An endonuclease from Bacteroidota offers a binder a chemically mixed site, where greasy side chains from helices, strands and loops lie among charged groups and exposed backbone. A nanobody has to cover the first while finding hydrogen-bond partners for the rest. Every structure and every effect on binding described here is predicted by computation, not measured.

Target sequence: MLAEQEAVLFLTQKGHTILQRNWRFKALEIDIISQIGPYIVFTEVKRISSFSPKALQEKINSVKQTRLMRAAAEYMRIFVTADMEYRFDVICYSKNANPIHIEAAFYPNI

Starting nanobody: QVQLQESGGGLVQAGGSLRLSCAASGSISSRDIMGWYRQAPGKQREFVAISTDTGGYYAGSVKGRFTISRDNAKNTVYLQMNSLEPEDTAVYYCNVQNIFSSYWGQGTQVTVSA

Computed backbone of the complex, before any changes:
Amino acid sequence: MLAEQEAVLFLTQKGHTILQRNWRFKALEIDIISQIGPYIVFTEVKRISSFSPKALQEKINSVKQTRLMRAAAEYMRIFVTADMEYRFDVICYSKNANPIHIEAAFYPNI
Amino acid sequence: QVQLQESGGGLVQAGGSLRLSCAASGSISSRDIMGWYRQAPGKQREFVAISTDTGGYYAGSVKGRFTISRDNAKNTVYLQMNSLEPEDTAVYYCNVQNIFSSYWGQGTQVTVSA
């Protein structure tokens, strides 16, 4: 929860407009939905004990990518009438460090 | 306030290697995150690698083939690309980010022929 609140401020400082937080559809959940330029951005926020490559890999690999992509597809279908692009970002927080923001961390695939 | 210049792209046959460089200038700190992204024609820009204090984190598609390294004295990040495949063909962009903004280079073309 604290990391998510920090991520909203972080994305806002980077020029994102926040559209939703903790958006749920059935059993699907997206931490932050925002817009920047031509993109709708679906962001997962993770806490991590350190920014070692192994720890980052393990934490980012824990993202339920298939579930996130399905939730994002439903959001786009329900709420987005324009032909907009979308992407998936990950933000990792560690104590006393700047966050790591990975833009377009993974693609939608079928 | 950060300017980025990529170099080292080019044409290479599959199985070959290239080394990309990105020099950063301006208001940059050793704590800023440097990394590489790529964009193939008709696709969204995708993550490739980021440099951390203790090593690199990689996209699954390049892990084991690509190595990122950073020279803080020169504010330069490198991407060693080995065992290149035609699917690695893209414009490769250097990225620097801090808590306020992300900065992008103009990109360098990498083309891998079959």

Numbering runs sequentially along each chain and follows no antibody scheme. At the start, the binder's Ile33, Phe47, Ile50 and Tyr57 cover the target's Ile100 and Ile102, while Tyr37, Phe47 and Gln97 hydrogen-bond to the backbone nearby. Each mutant is compared with the template, the best design so far. Replacements are always in the binder.

With Ser102Arg in CDR3, predicted binding is much weaker. The serine hydrogen-bonds to the target's Lys14, whereas the mutant has no reliable pose. Arginine is a poor hydrogen-bond acceptor and brings a positive charge toward the lysine, which may explain the loss.

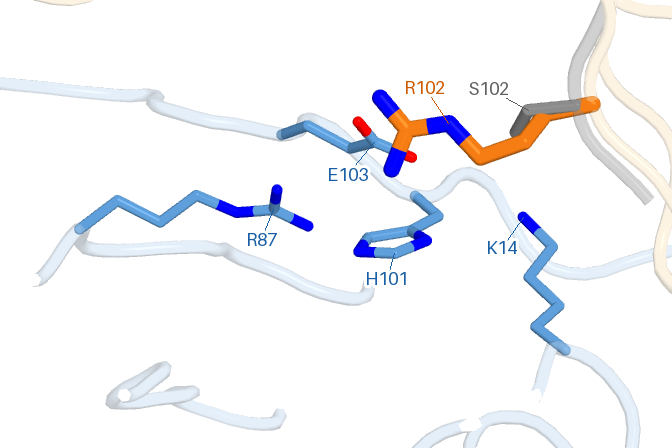
Ser102Arg overlaid on the template's pose near target Lys14 and Glu103, with the old side chain gray, the new one orange and target residues blue. Throughout, dashed lines are the polar contacts of just the one model drawn; a bond that most other predictions lack is treated as absent in the text.

Tyr57Arg, in CDR2, is strongly disfavored by the calculation. The tyrosine lies against the target's Leu56, Gln57, Ile60 and Ile102, a mostly hydrophobic patch. The mutant cannot be placed with confidence, but a flexible, charged chain is probably a poor substitute for the ring.

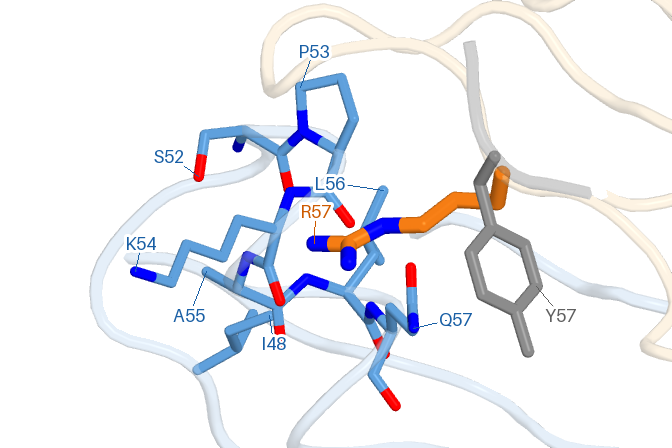
Tyr57Arg overlaid on the template's pose, near target Pro53, Leu56 and Gln57.

Gly55Val, also in CDR2, gives weaker predicted binding. The glycine only grazes the target's Pro53, and the valine's contacts are uncertain. Branching so close to the backbone may restrict the loop's shape.

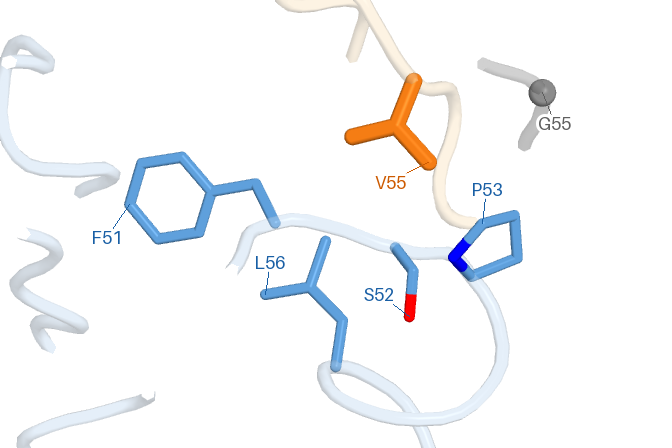
Gly55Val beside target Phe51, Ser52, Pro53 and Leu56.

The calculation disfavors Tyr57Asp, and no dependable pose emerges. Aspartate is too short to cover the target's Leu56, Ile60 and Ile102 as the ring does, and burying its charge would be costly. With both charges faring poorly, uncharged packing seems to be what this position supplies.

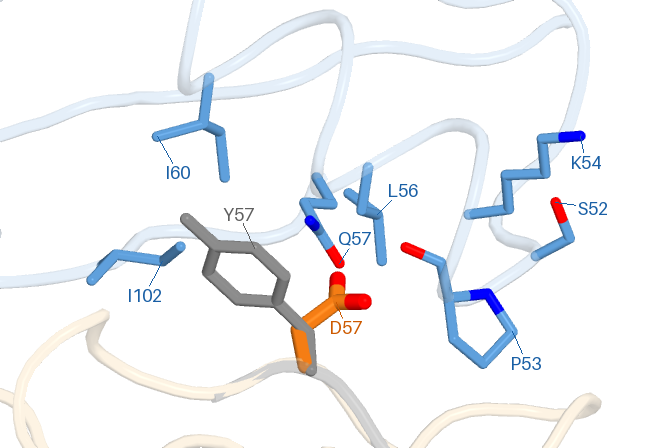
Tyr57Asp overlaid on the template's pose, near target Leu56, Gln57, Ile60 and Ile102.

When Gly55Val is combined with Asn98Leu in CDR3, predicted binding is much weaker. The original residues make only glancing contacts, glycine with the target's Pro53 and asparagine with its Phe10 and Lys14, and the mutant's pose is unresolved. The pair fares worse than valine alone, suggesting that leucine adds a cost.

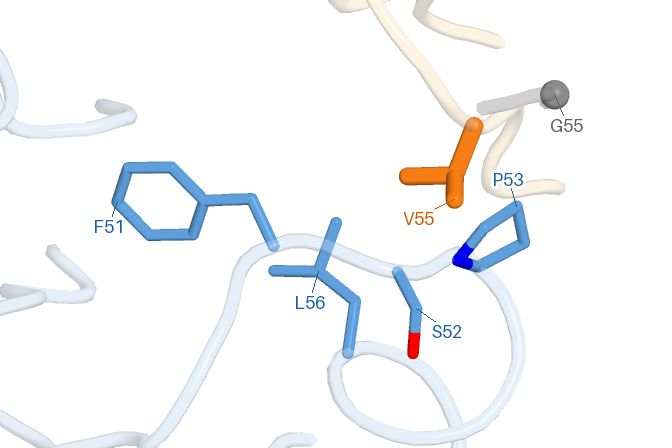
The Gly55Val replacement of this pair, overlaid on the template's pose near target Phe51, Pro53 and Leu56.

Gln97Asn with Ser101Gly, both in CDR3, is disfavored by the calculation. Gln97 rests on the target's His101 and hydrogen-bonds to its backbone, while Ser101 merely brushes Lys14. A shorter amide might not reach that backbone, and glycine might loosen the loop, but the pose is uncertain and the effects cannot be separated.

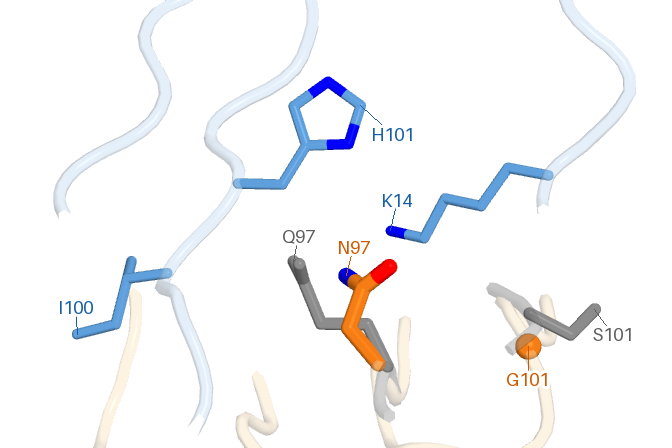
Gln97Asn and Ser101Gly overlaid on the template's pose, near target Lys14, Ile100 and His101.

For Asn98Met, predicted binding is weaker, with no trustworthy placement. The asparagine's faint contact with the target's Phe10 and Lys14 does not explain this. Since leucine also appears costly here, the small polar side chain may help shape CDR3.

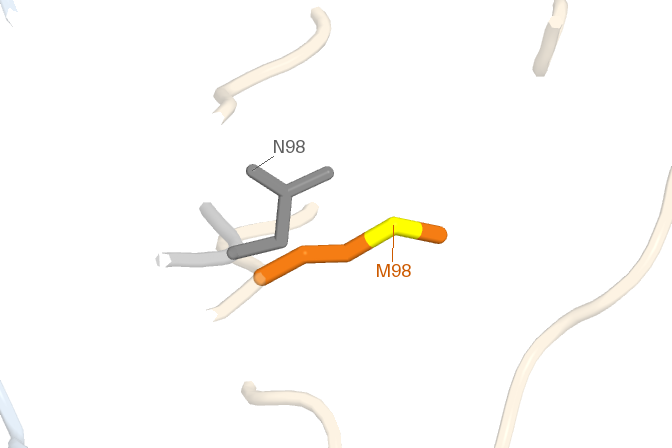
Asn98Met, with no target residue near enough to be drawn.

Phe100Glu, in CDR3, makes predicted binding stronger. Both side chains only skim the target's Gln13 and Lys14, and the binder's Ile99 loses its packing against target Asn98. Glutamate may suit these polar surroundings, but no salt bridge appears and the contacts leave the gain unexplained. This mutant becomes the template.

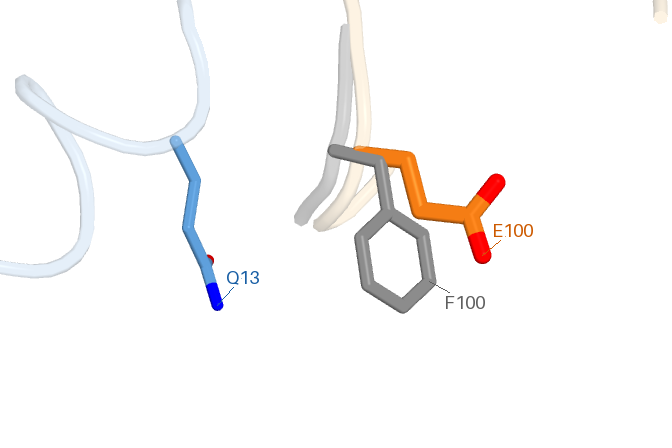
Phe100Glu near target Gln13.

Gly55Trp leaves predicted binding essentially unchanged. Where glycine hardly meets the target's Pro53, the indole spreads over Phe51, Ser52, Pro53 and Leu56. There is evidently room in the model for a large side chain, so size alone is unlikely to explain the valine result. The added packing may be offset by a cost to the loop, and the template keeps glycine.

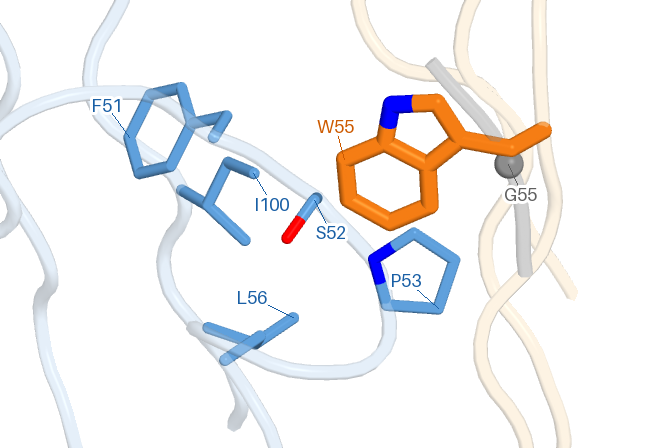
Gly55Trp with target Phe51, Ser52, Pro53 and Leu56.

Pairing Tyr57Trp with Ile99Ser in CDR3 makes predicted binding much weaker and leaves the pose in doubt. In the template, Tyr57 covers the patch around target Leu56 and Ile60, and Ile99 leans on target Phe10 and Pro99. The larger ring may fit badly, serine may give up useful hydrophobic contact, or both.

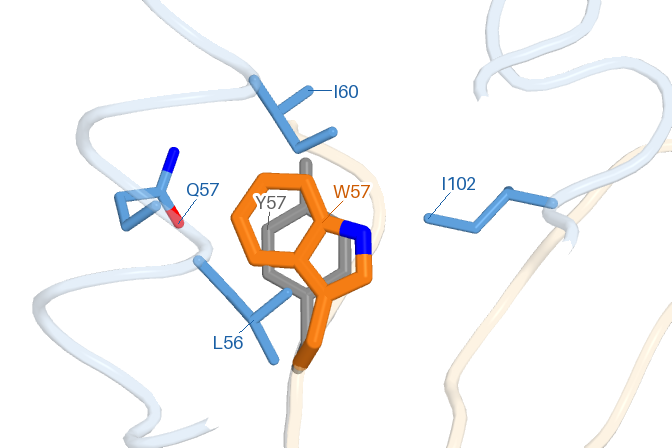
The Tyr57Trp replacement of this pair, with target Leu56, Gln57, Ile60 and Ile102.

Ile50Tyr with Gly56Phe, both in CDR2, is heavily disfavored by the calculation. Ile50 sits against the target's Ile100 and Ile102, and Gly56 is just within reach of Pro53. The new rings could crowd the interface or distort the loop, though the mutant yields no firm pose and neither is tested alone.

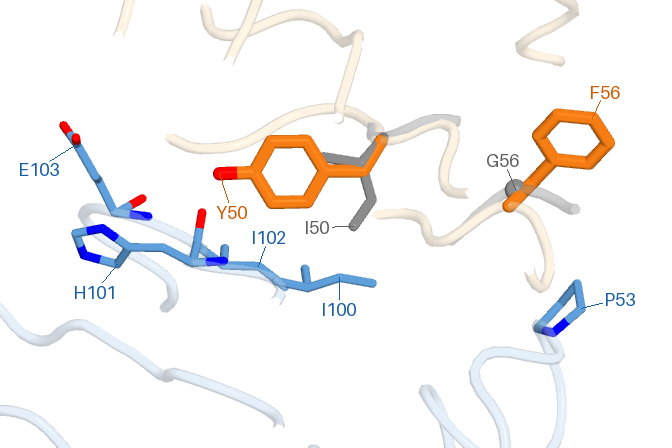
Ile50Tyr and Gly56Phe overlaid on the template's pose, near target Pro53, Ile100 and Ile102.

Predicted binding is far weaker with Arg31Ser in CDR1. In this template the arginine hydrogen-bonds to the backbone of the target's Asn96. Serine is probably too short to do the same, although the mutant's placement is too uncertain to confirm it.

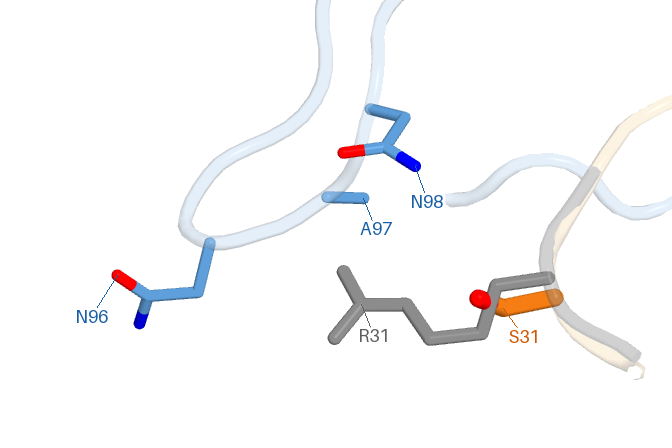
Arg31Ser near target Asn96, Ala97 and Asn98.

Ser102Gly is disfavored by the calculation. Without the hydroxyl, the hydrogen bond to the target's Lys14 fades to a slight touch. The binder's Gln97 picks up a bond to that lysine, but Arg31 loses its bond to target Asn96. Together with the arginine result, this suggests a preference for a small hydrogen-bond acceptor at position 102.

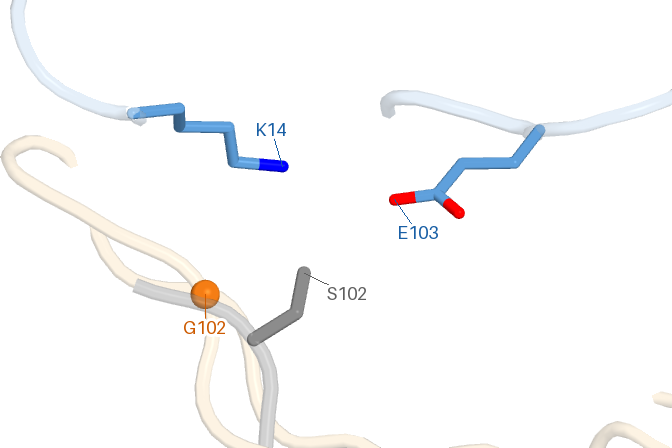
Ser102Gly with target Lys14 and Glu103.

With Ile33Phe in CDR1, predicted binding is stronger. Isoleucine packs against the target's Ile100, and phenylalanine keeps that contact while extending to Phe51 and Asn98. The binder's Ile50 comes off Ile100, but a flat ring bridging the target's strand and neighboring loops plausibly more than compensates. Phe33 joins Glu100 in the template.

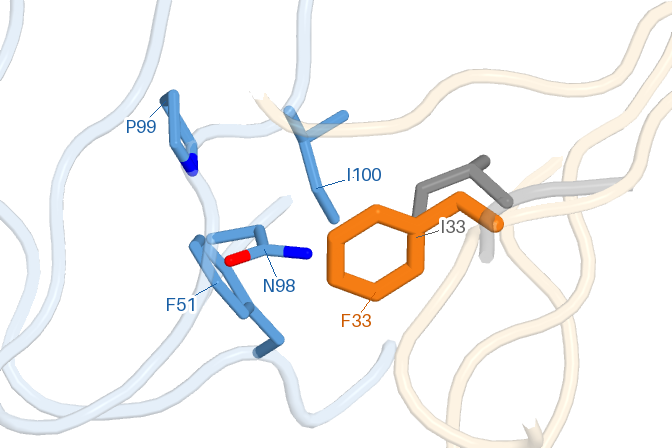
Ile33Phe among target Phe51, Asn98, Pro99 and Ile100.

The calculation strongly disfavors Arg31His with Ser102Glu and finds no convincing pose. Both replacements alter a hydrogen-bonding residue, Arg31 to the target's Asn96 backbone and Ser102 to its Lys14. Glutamate could in principle pair with the lysine, but any such benefit fails to offset the cost of the combination, which may come from either position.

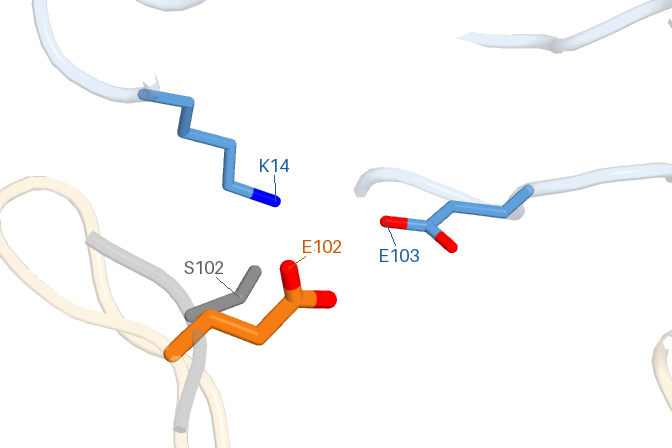
The Ser102Glu replacement of this pair, with target Lys14 and Glu103.

Asp53His, in CDR2, gives much weaker predicted binding. Neither side chain keeps a steady contact with the target, yet elsewhere the binder's Trp104 stops packing on target Glu103. The effect looks indirect, perhaps because aspartate supports the loop's conformation.

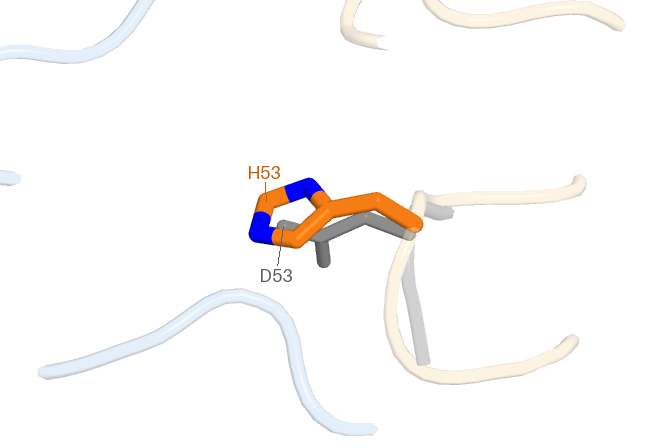
Asp53His, with no target residue close enough to be shown.

Thr52Leu in CDR2, together with Glu100Tyr, is favored by the calculation. Threonine packs on the target's Phe51 and hydrogen-bonds to its backbone, while leucine trades that bond for wider hydrophobic contact with Phe51, Pro53 and Leu56. Tyr100, like the glutamate, stays at the fringe of target Gln13 and Lys14. The binder's Arg31 gains a hydrogen bond through its backbone to target Asn98, and Ile99 packs against that residue again. Leucine's packing is a plausible source of the gain, but no mutant isolates it. Both replacements enter the template.

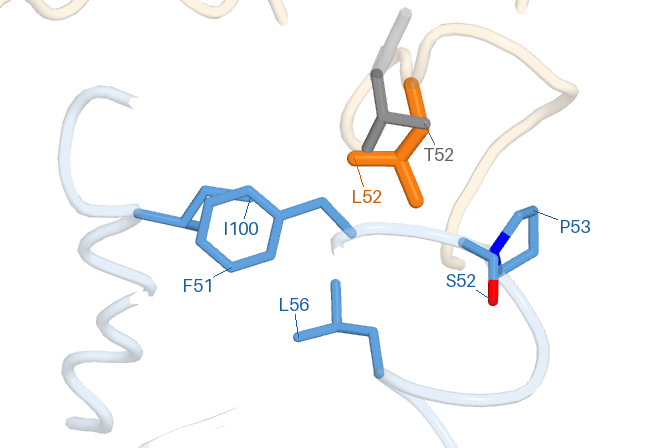
The Thr52Leu replacement of this pair, with target Phe51, Pro53 and Leu56.

For Asp53His combined with Gly55Ser, predicted binding is much weaker and the pose is indeterminate. Asp53 has no lasting target contact to lose, and Gly55 only brushes target Pro53. Histidine alone is already costly on the previous template, so it may account for the loss, leaving serine's effect unknown.

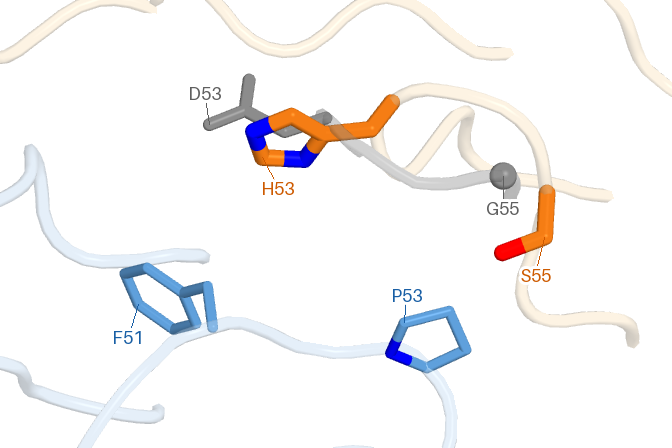
Asp53His and Gly55Ser near target Phe51 and Pro53.

The best design overall carries Ile33Phe, Thr52Leu and Phe100Tyr, the last reached by way of glutamate. Its predicted binding is much stronger than that of the start, and its modelled interface is moderately confident.

Final nanobody: QVQLQESGGGLVQAGGSLRLSCAASGSISSRDFMGWYRQAPGKQREFVAISLDTGGYYAGSVKGRFTISRDNAKNTVYLQMNSLEPEDTAVYYCNVQNIYSSYWGQGTQVTVSA

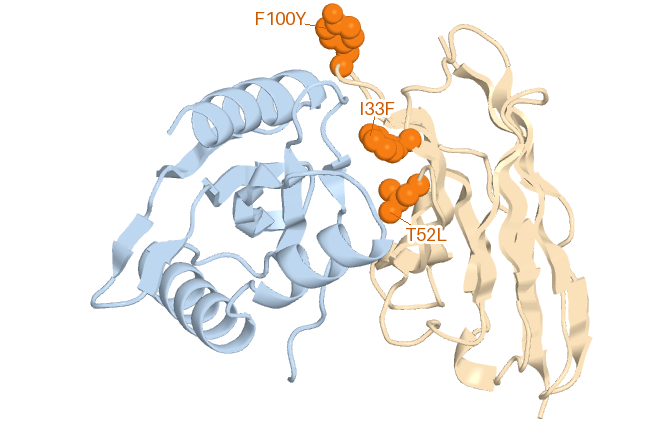
The whole final complex, with the target pale blue, the binder pale orange and side chains that differ from the start as orange spheres.

The predictions favor a binder that covers the target's Phe51, Pro53, Leu56, Ile60, Ile100 and Ile102 with well-fitted hydrophobic side chains. Here that means phenylalanine at 33, tyrosine at 57, isoleucine at 50 and, on the evidence of a paired replacement, leucine at 52, alongside the framework's Phe47.

Around this core they favor keeping the polar partners: Arg31 by the target's Asn96 and Asn98, Gln97 at the His101 backbone, and a small hydroxyl at 102 for Lys14. The framework adds contacts that no mutant tests, with Tyr37 and Arg45 engaging target Glu103, Gln44 the Tyr86 backbone, and Lys63 target Gln57. Binder position 100 is peripheral and accommodates glutamate or tyrosine.

The predictions argue against charge at binder position 57, arginine or glycine at 102, shortening Arg31 to serine, and valine at 55, where even tryptophan's extra packing brings no gain. They also favor leaving the binder's Asp53 and Asn98 in place, since a residue can matter while making little or no contact with the target.